The binder covered a patch of an HTH asnC-type domain-containing protein from Kiloniella where a helix, neighboring strands and loops meet, and where exposed leucines lie among polar and charged side chains.

Target sequence: MSRSLDHKDLKILTLLRNNARASIKELAAGVGLSRTALIERVKRLERDGDIAGYTLKKAQKETPLTFYLMVKTHHPSCELIAPRLAEIHEITACHSLGGDIDMIIQLSTDHLQRANKIREEISCYPEVAHITTSTLLKTHFEK

Starting minibinder, 72 residues: MTFYYEGYRVDLELVRREDDGSWAFRARITDPDGNVVDSEPDLLFLDIRDRARARDVAVRILERVVRRIAAQ

In silico complex, binder last:
Amino acid sequence: MSRSLDHKDLKILTLLRNNARASIKELAAGVGLSRTALIERVKRLERDGDIAGYTLKKAQKETPLTFYLMVKTHHPSCELIAPRLAEIHEITACHSLGGDIDMIIQLSTDHLQRANKIREEISCYPEVAHITTSTLLKTHFEK
Amino acid sequence: MTFYYEGYRVDLELVRREDDGSWAFRARITDPDGNVVDSEPDLLFLDIRDRARARDVAVRILERVVRRIAAQ
Repeated sequence: MSRSLDHKDLKILTLLRNNARASIKELAAGVGLSRTALIERVKRLERDGDIAGYTLKKAQKETPLTFYLMVKTHHPSCELIAPRLAEIHEITACHSLGGDIDMIIQLSTDHLQRANKIREEISCYPEVAHITTSTLLKTHFEK
Repeated sequence: MTFYYEGYRVDLELVRREDDGSWAFRARITDPDGNVVDSEPDLLFLDIRDRARARDVAVRILERVVRRIAAQ
């Protein structure tokens, strides 16, 4: 049974998202908790899966090229396709959609030929009826 | 077409696909010393039907590729 996150839990998550190197002292002060209370909350958040881990955001002037593949399938088969896609390193996201498109796949790579080969591989899956590719030209914002 | 970006020569060829009328492209990128540093002999599909838009997108893609190569 999933428990609800309280206001302080949400604030901890926000502070860590903005600065994962924040000290226990800084986090506790920012949330209005003792250092002990903060430590126990962070451990619980990690244990409960609300914090799955920490990642680095590479400071780069240029991001990898990103492509979105919009996939139509012959039948409802996203559960068969998604595990195969997860094995492809360059695929960074895969979502099932409601509407005319059945899946959207996010593909990131610096190698144009690699992107094309992945698209070709997916188009040959027997479950796949059609693929449309769109290139990410600009990210206007991310929250 | 040929353009220069950050001292790199980029040779871009737009090709219209017969099956759906959308555009694809090939490219070759040559560094300032004359060495080919990227060659895309296979077509890269854009799924764009307007030629001018397809060209602009291909140029933006290739400029990003050049910046990545130059940063290495």

All structures and binding outcomes described here were computed from models of the complex, not measured. Each variant was made from the best design so far, the incumbent, and compared with it.

## Variant 1: D47N and R67K

The binder's loop residue Asp47 lay against target Thr132 and hydrogen-bonded to Thr133, while its helix residue Arg67 formed a salt bridge with target Glu62. The double change was predicted to hurt binding. No reliable pose emerged, so neither edit could be singled out.

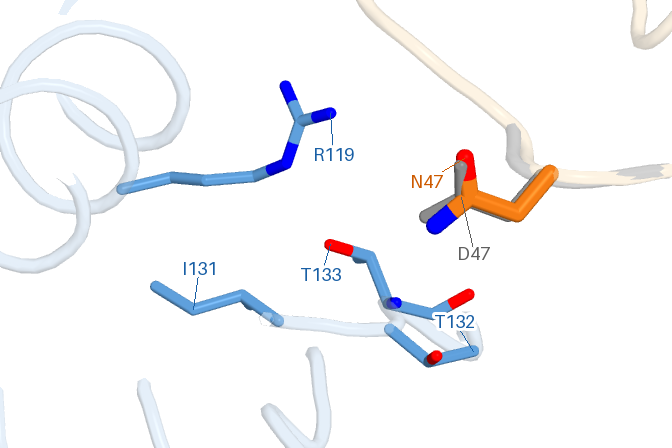
D47N overlaid on the earlier pose, with the old side chain gray, the new one orange, and target residues including Thr132 and Thr133 blue. The close-ups each come from a single predicted structure, whose polar contacts are dashed; the text follows the consensus of the predictions, so the two can differ.

## Variant 2: R67N

This edit replaced the binder's charged partner for target Glu62 with a short amide. What R67N did to predicted binding was leave it about as it was. Asn67 still touched Glu62, suggesting that the salt bridge was dispensable in this setting. The incumbent stayed.

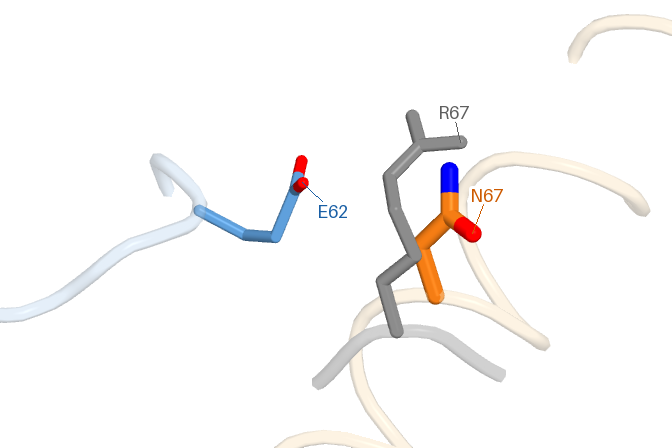
R67N beside target Glu62.

## Variant 3: R64K

Arg64, on the binder's helix, rested on target Leu65 and hydrogen-bonded to Thr63 and the Leu136 backbone. Applied to the incumbent, R64K was neutral for modelled binding and was not kept. Lysine lost the Leu136 bond but paired with target Glu62, plausibly an even trade.

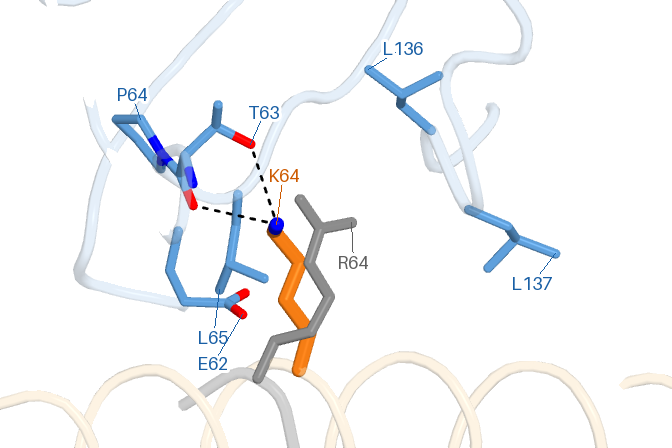
R64K among target Glu62, Thr63, Leu65 and Leu136.

## Variant 4: L44V and D47N

In the binder's loop, Leu44 touched target Leu112 and Asn116, and Asp47 bonded to target Thr133. With both edits, the predicted hold was looser, and the binder could not be placed with confidence. D47N had now appeared in two setbacks, though never alone.

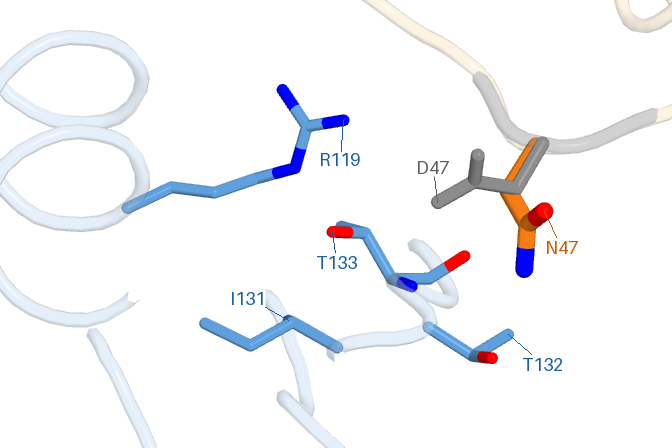
D47N overlaid on the earlier pose near target Arg119, Ile131, Thr132 and Thr133.

## Variant 5: E40A and L62A

The binder's strand residue Glu40 touched target Leu112 and hydrogen-bonded to Gln113; its helix residue Leu62 only grazed Leu112. The change to two alanines hurt predicted binding and left the pose uncertain. Lost interface contacts or poorer packing within the binder could have been responsible.

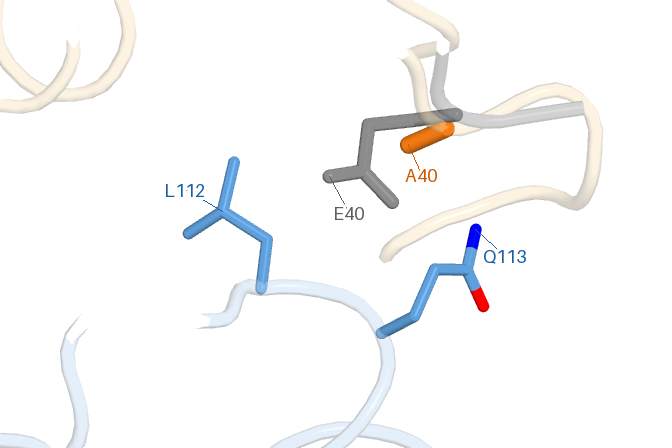
E40A overlaid on the earlier pose beside target Leu112 and Gln113.

## Variant 6: R64H

Binder Arg64 still spanned target Thr63, Leu65 and Leu136. What R64H did to predicted binding was strengthen it, and this variant became the incumbent. His64 stayed against Leu65 and hydrogen-bonded to the target's Thr63 backbone and Asp110. A compact ring able to link two target loops may have suited this site better than a flexible chain.

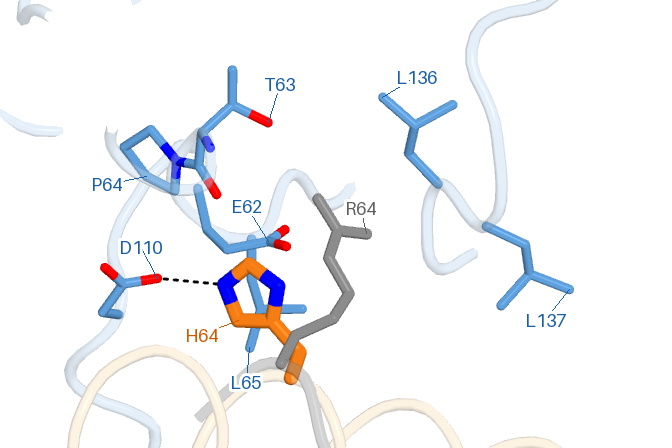
R64H among target Thr63, Leu65, Asp110 and Leu136.

## Variant 7: I61Y

Ile61, on the binder's helix, nestled against target Leu112 and Thr135. Applied to the incumbent, I61Y disfavored binding in the prediction. There was no dependable pose to explain this, although tyrosine may have been too bulky for the space.

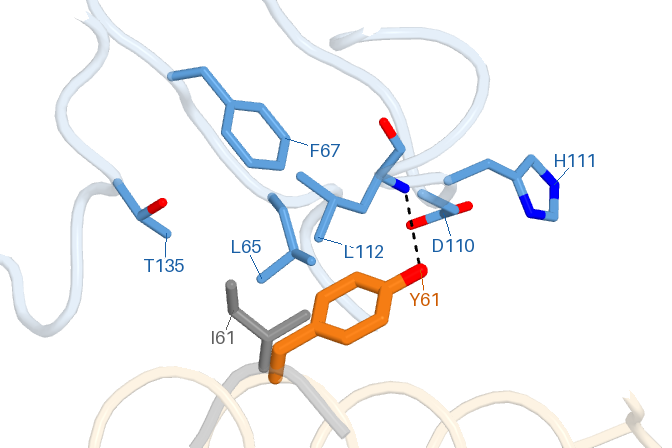
I61Y near target Phe67, Leu112 and Thr135.

## Variant 8: A27Y

Ala27, on a binder strand, made no consistent contact with the target. The change to tyrosine gave a tighter predicted hold and was carried forward. Tyr27 reached target Leu112, probably covering nonpolar surface that alanine's methyl group could not.

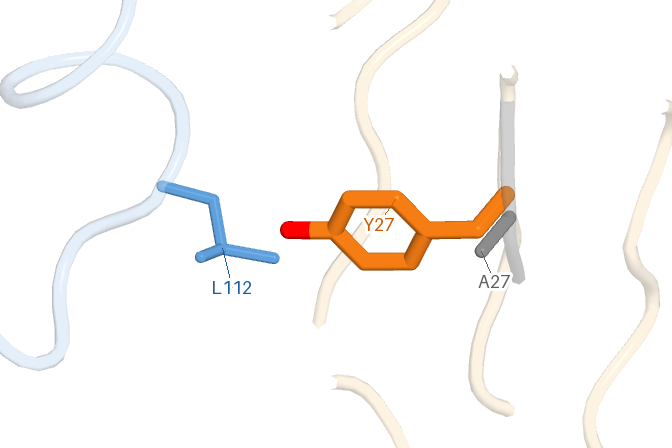
A27Y beside target Leu112.

## Variant 9: L44F and R68Y

Binder Leu44 lay against target Leu112 and Asn116, while Arg68, on the binder's helix, formed a salt bridge with target Asp110. The paired change helped predicted binding, and both edits were kept. Phe44 added contact with target Phe67; Tyr68 rested on target Asp110 and His111 and hydrogen-bonded to the latter. Binder Phe25 also met Leu112. Either new ring might have improved the fit, and this variant could not separate them.

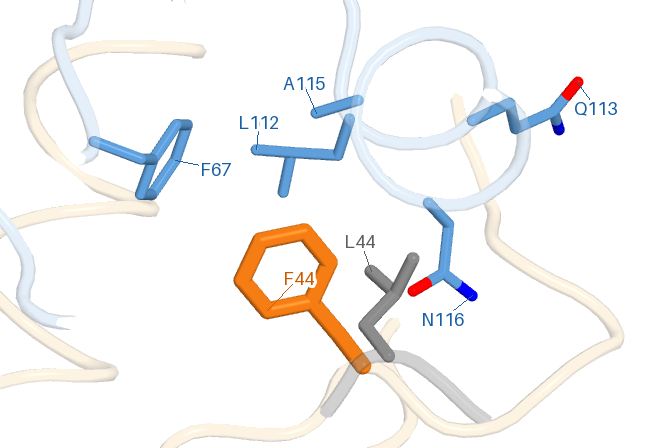
L44F among target Phe67, Leu112 and Asn116.

## Variant 10: R60I

The binder's helix residue Arg60 touched target Leu137 and hydrogen-bonded to its backbone. The computed effect of R60I was to strengthen binding, giving a new incumbent. Ile60 kept the contact without the hydrogen bond. A nonpolar side chain may have been a better neighbor for leucine, with less flexibility to lose.

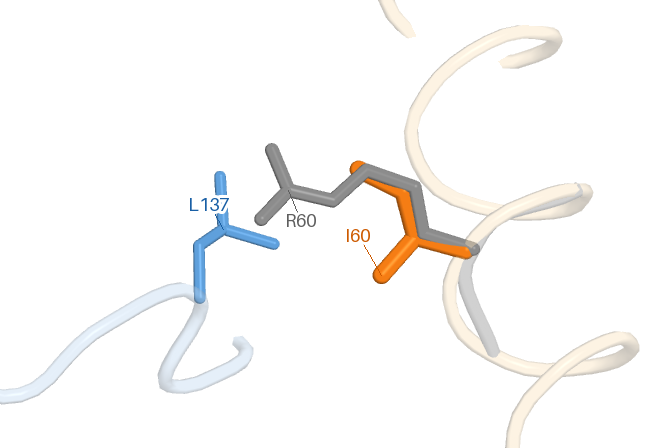
R60I beside target Leu137, with the old binder overlaid on the new pose.

## Variant 11: V65E

Val65, on the binder's helix, sat against target Leu112. Applied to the incumbent, V65E was predicted to disfavor binding. The glutamate touched target Leu65 and Leu112 but came close to Asp110. Repulsion between the acids, and the cost of placing a charge among leucines, probably outweighed the added contact.

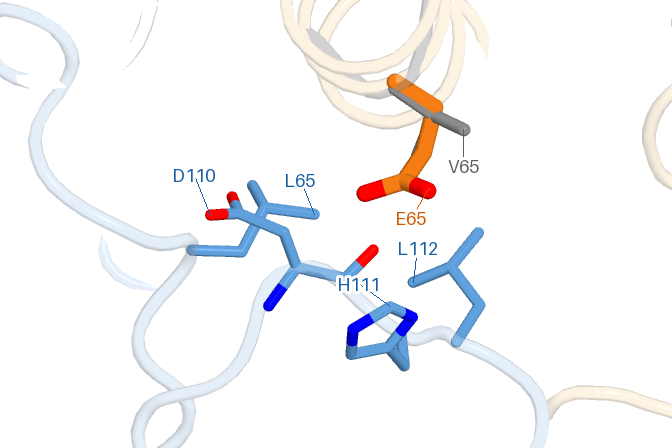
V65E near target Leu65, Asp110 and Leu112, with the old binder overlaid on the new pose.

## Variant 12: H64Q and A70D

By now binder His64 hydrogen-bonded to target Glu62 and Asp110 and lay against Pro64 and Leu65. Ala70, farther along the binder's helix, had no regular target partner. With both edits, the predicted hold was far looser. No trustworthy pose remained to show which edit mattered.

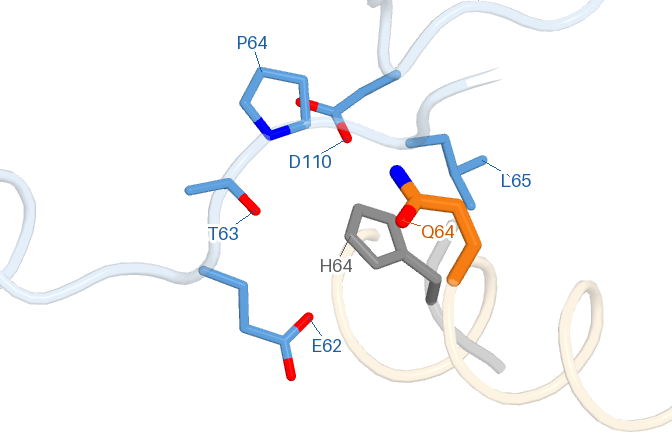
H64Q overlaid on the earlier pose among target Glu62, Pro64, Leu65 and Asp110.

## Variant 13: H64N

Here the binder's His64, bridging target Glu62 and Asp110, was replaced alone. The H64N change hurt predicted binding severely. Asn64 merely brushed target Leu65, while binder Arg67 lost its salt bridge and binder Tyr68 lost contact with target His111. The histidine ring thus seemed to support neighboring contacts in a way the short amide could not.

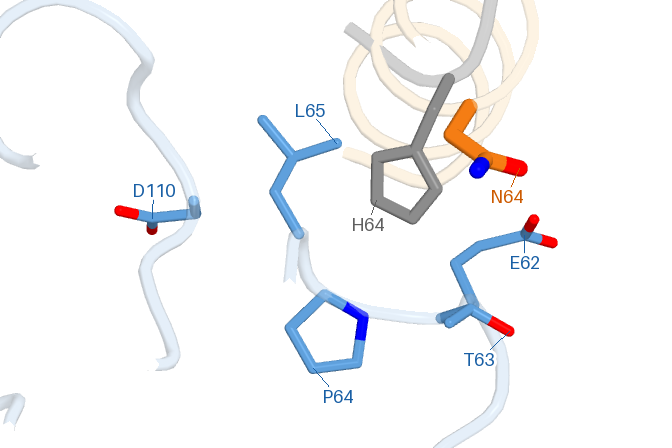
H64N among target Glu62, Pro64, Leu65 and Asp110.

## Variant 14: L46I

Leu46, in the binder's loop, only skimmed target Thr133. What L46I did to modelled binding was leave it essentially unchanged, and the incumbent stayed. Ile46 lightly touched target Thr133 and Thr135, suggesting a peripheral position that accepted either isomer.

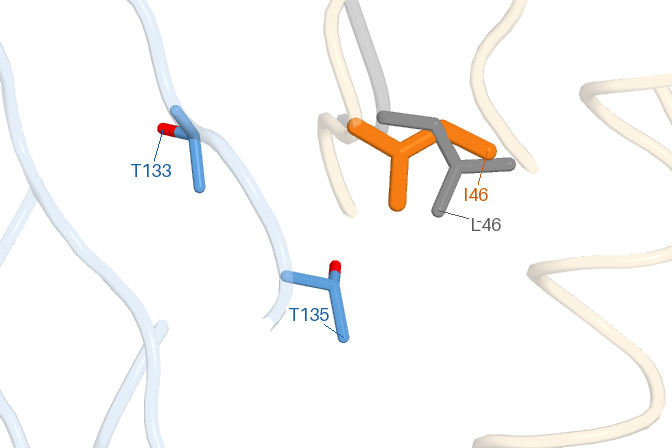
L46I beside target Thr133 and Thr135.

## Variant 15: Y68R and A71S

Binder Tyr68 engaged target Asp110 and His111, whereas Ala71, near the end of the binder's helix, had no lasting contact. Applied to the incumbent, the pair disfavored predicted binding. Arg68 regained the Asp110 salt bridge and bonded to the target's Glu62 backbone, but gave up His111. Ser71 found no partner, so losing the tyrosine was the likelier, though unproven, cause.

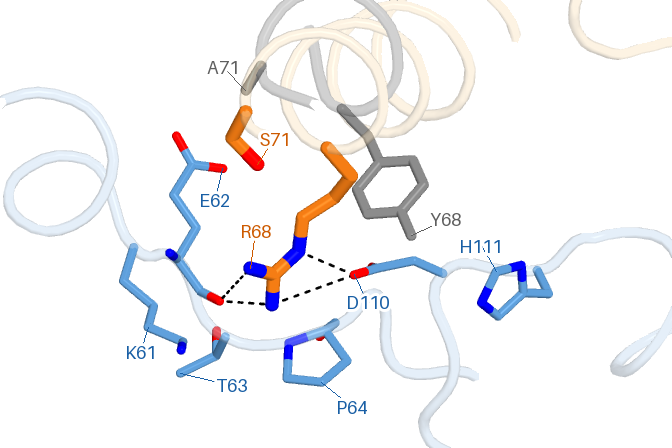
Y68R and A71S near target Glu62, Asp110 and His111.

## Variant 16: R67P and A71Y

Binder Arg67 paired with target Glu62, and binder Ala71 had no steady partner. These edits left the computed hold much looser. The pose shifted: Tyr71 met target Lys58 and Lys61, Pro67 scarcely reached Lys61, and the binder's His64 and Tyr68 lost hydrogen bonds to target Asp110 and His111, respectively. Proline, lacking a backbone NH, may have distorted the helix, but the tyrosine could also have contributed.

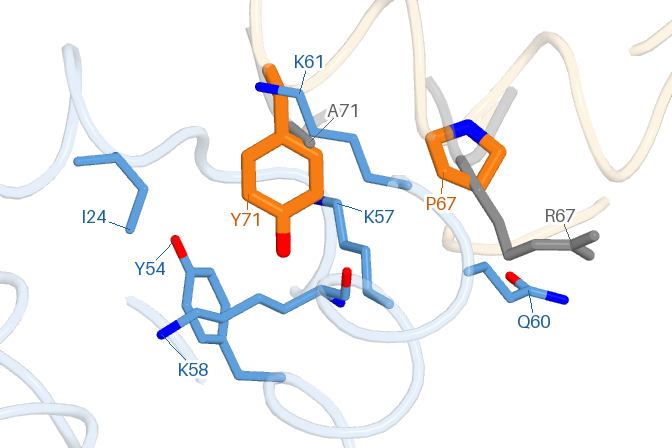
R67P and A71Y near target Lys58 and Lys61, with the old binder overlaid on the new pose.

## Variant 17: R67L and A70G

The binder's Arg67, salt-bridged to target Glu62, was changed along with its unengaged Ala70. The combined change was predicted to hurt binding. Neither new residue made steady target contact. Losing the Glu62 contact or destabilizing the helix with glycine could each have explained the result.

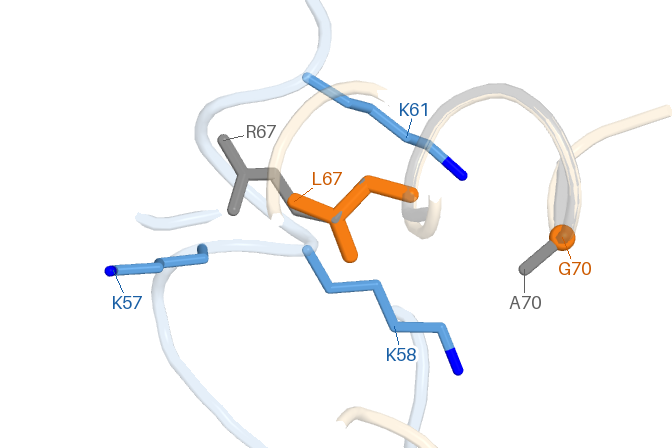
R67L and A70G near target Lys57, Lys58 and Lys61, with the old binder overlaid on the new pose.

## Variant 18: F44L

Binder Phe44 touched target Phe67, Leu112 and Asn116. The effect of F44L was to leave predicted binding much as it was, so phenylalanine stayed. Leu44 lost Phe67 but kept the other two contacts, suggesting that R68Y had supplied most of the gain in variant 9.

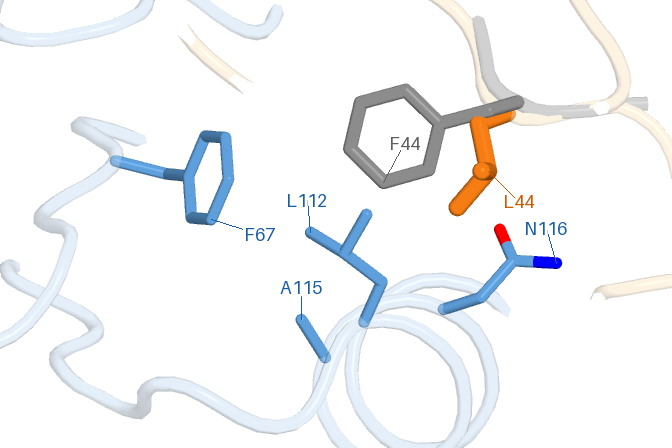
F44L among target Phe67, Leu112, Ala115 and Asn116.

## The resulting design

The best design carried A27Y, L44F, R60I, R64H and R68Y. Its interface was modelled with confidence, and its predicted binding was far better than that of the start.

Final sequence: MTFYYEGYRVDLELVRREDDGSWAFRYRITDPDGNVVDSEPDLFFLDIRDRARARDVAVIILEHVVRYIAAQ

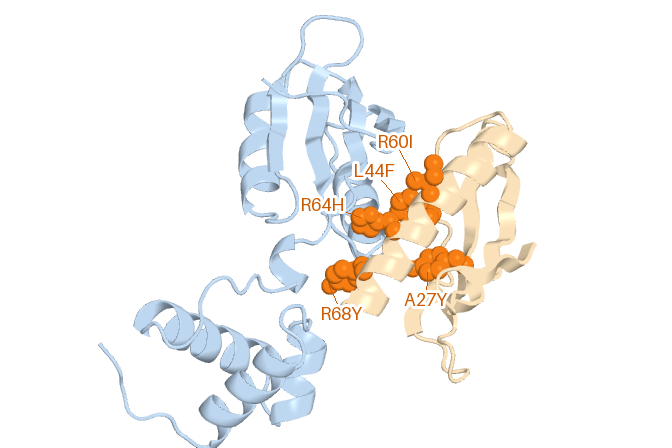
The whole final complex, with the target pale blue, the binder pale orange, and side chains that differ from the start as orange spheres.

The predictions favored a largely nonpolar cover for target Leu112, supplied by binder Phe25, Tyr27, Ile61, Val65 and either phenylalanine or leucine at position 44, with isoleucine at binder position 60 against target Leu137. At the target's polar loops, they favored histidine at binder position 64, bridging Glu62 and Asp110, and probably tyrosine at 68, reaching His111. Binder Glu40 and Asp47 seemed worth keeping, although neither was edited alone.

The predictions disfavored tyrosine at binder position 61, an acid at 65 and especially asparagine at 64. Paired edits also argued, less directly, against glutamine at 64 and against proline or glycine near the end of the binder's helix.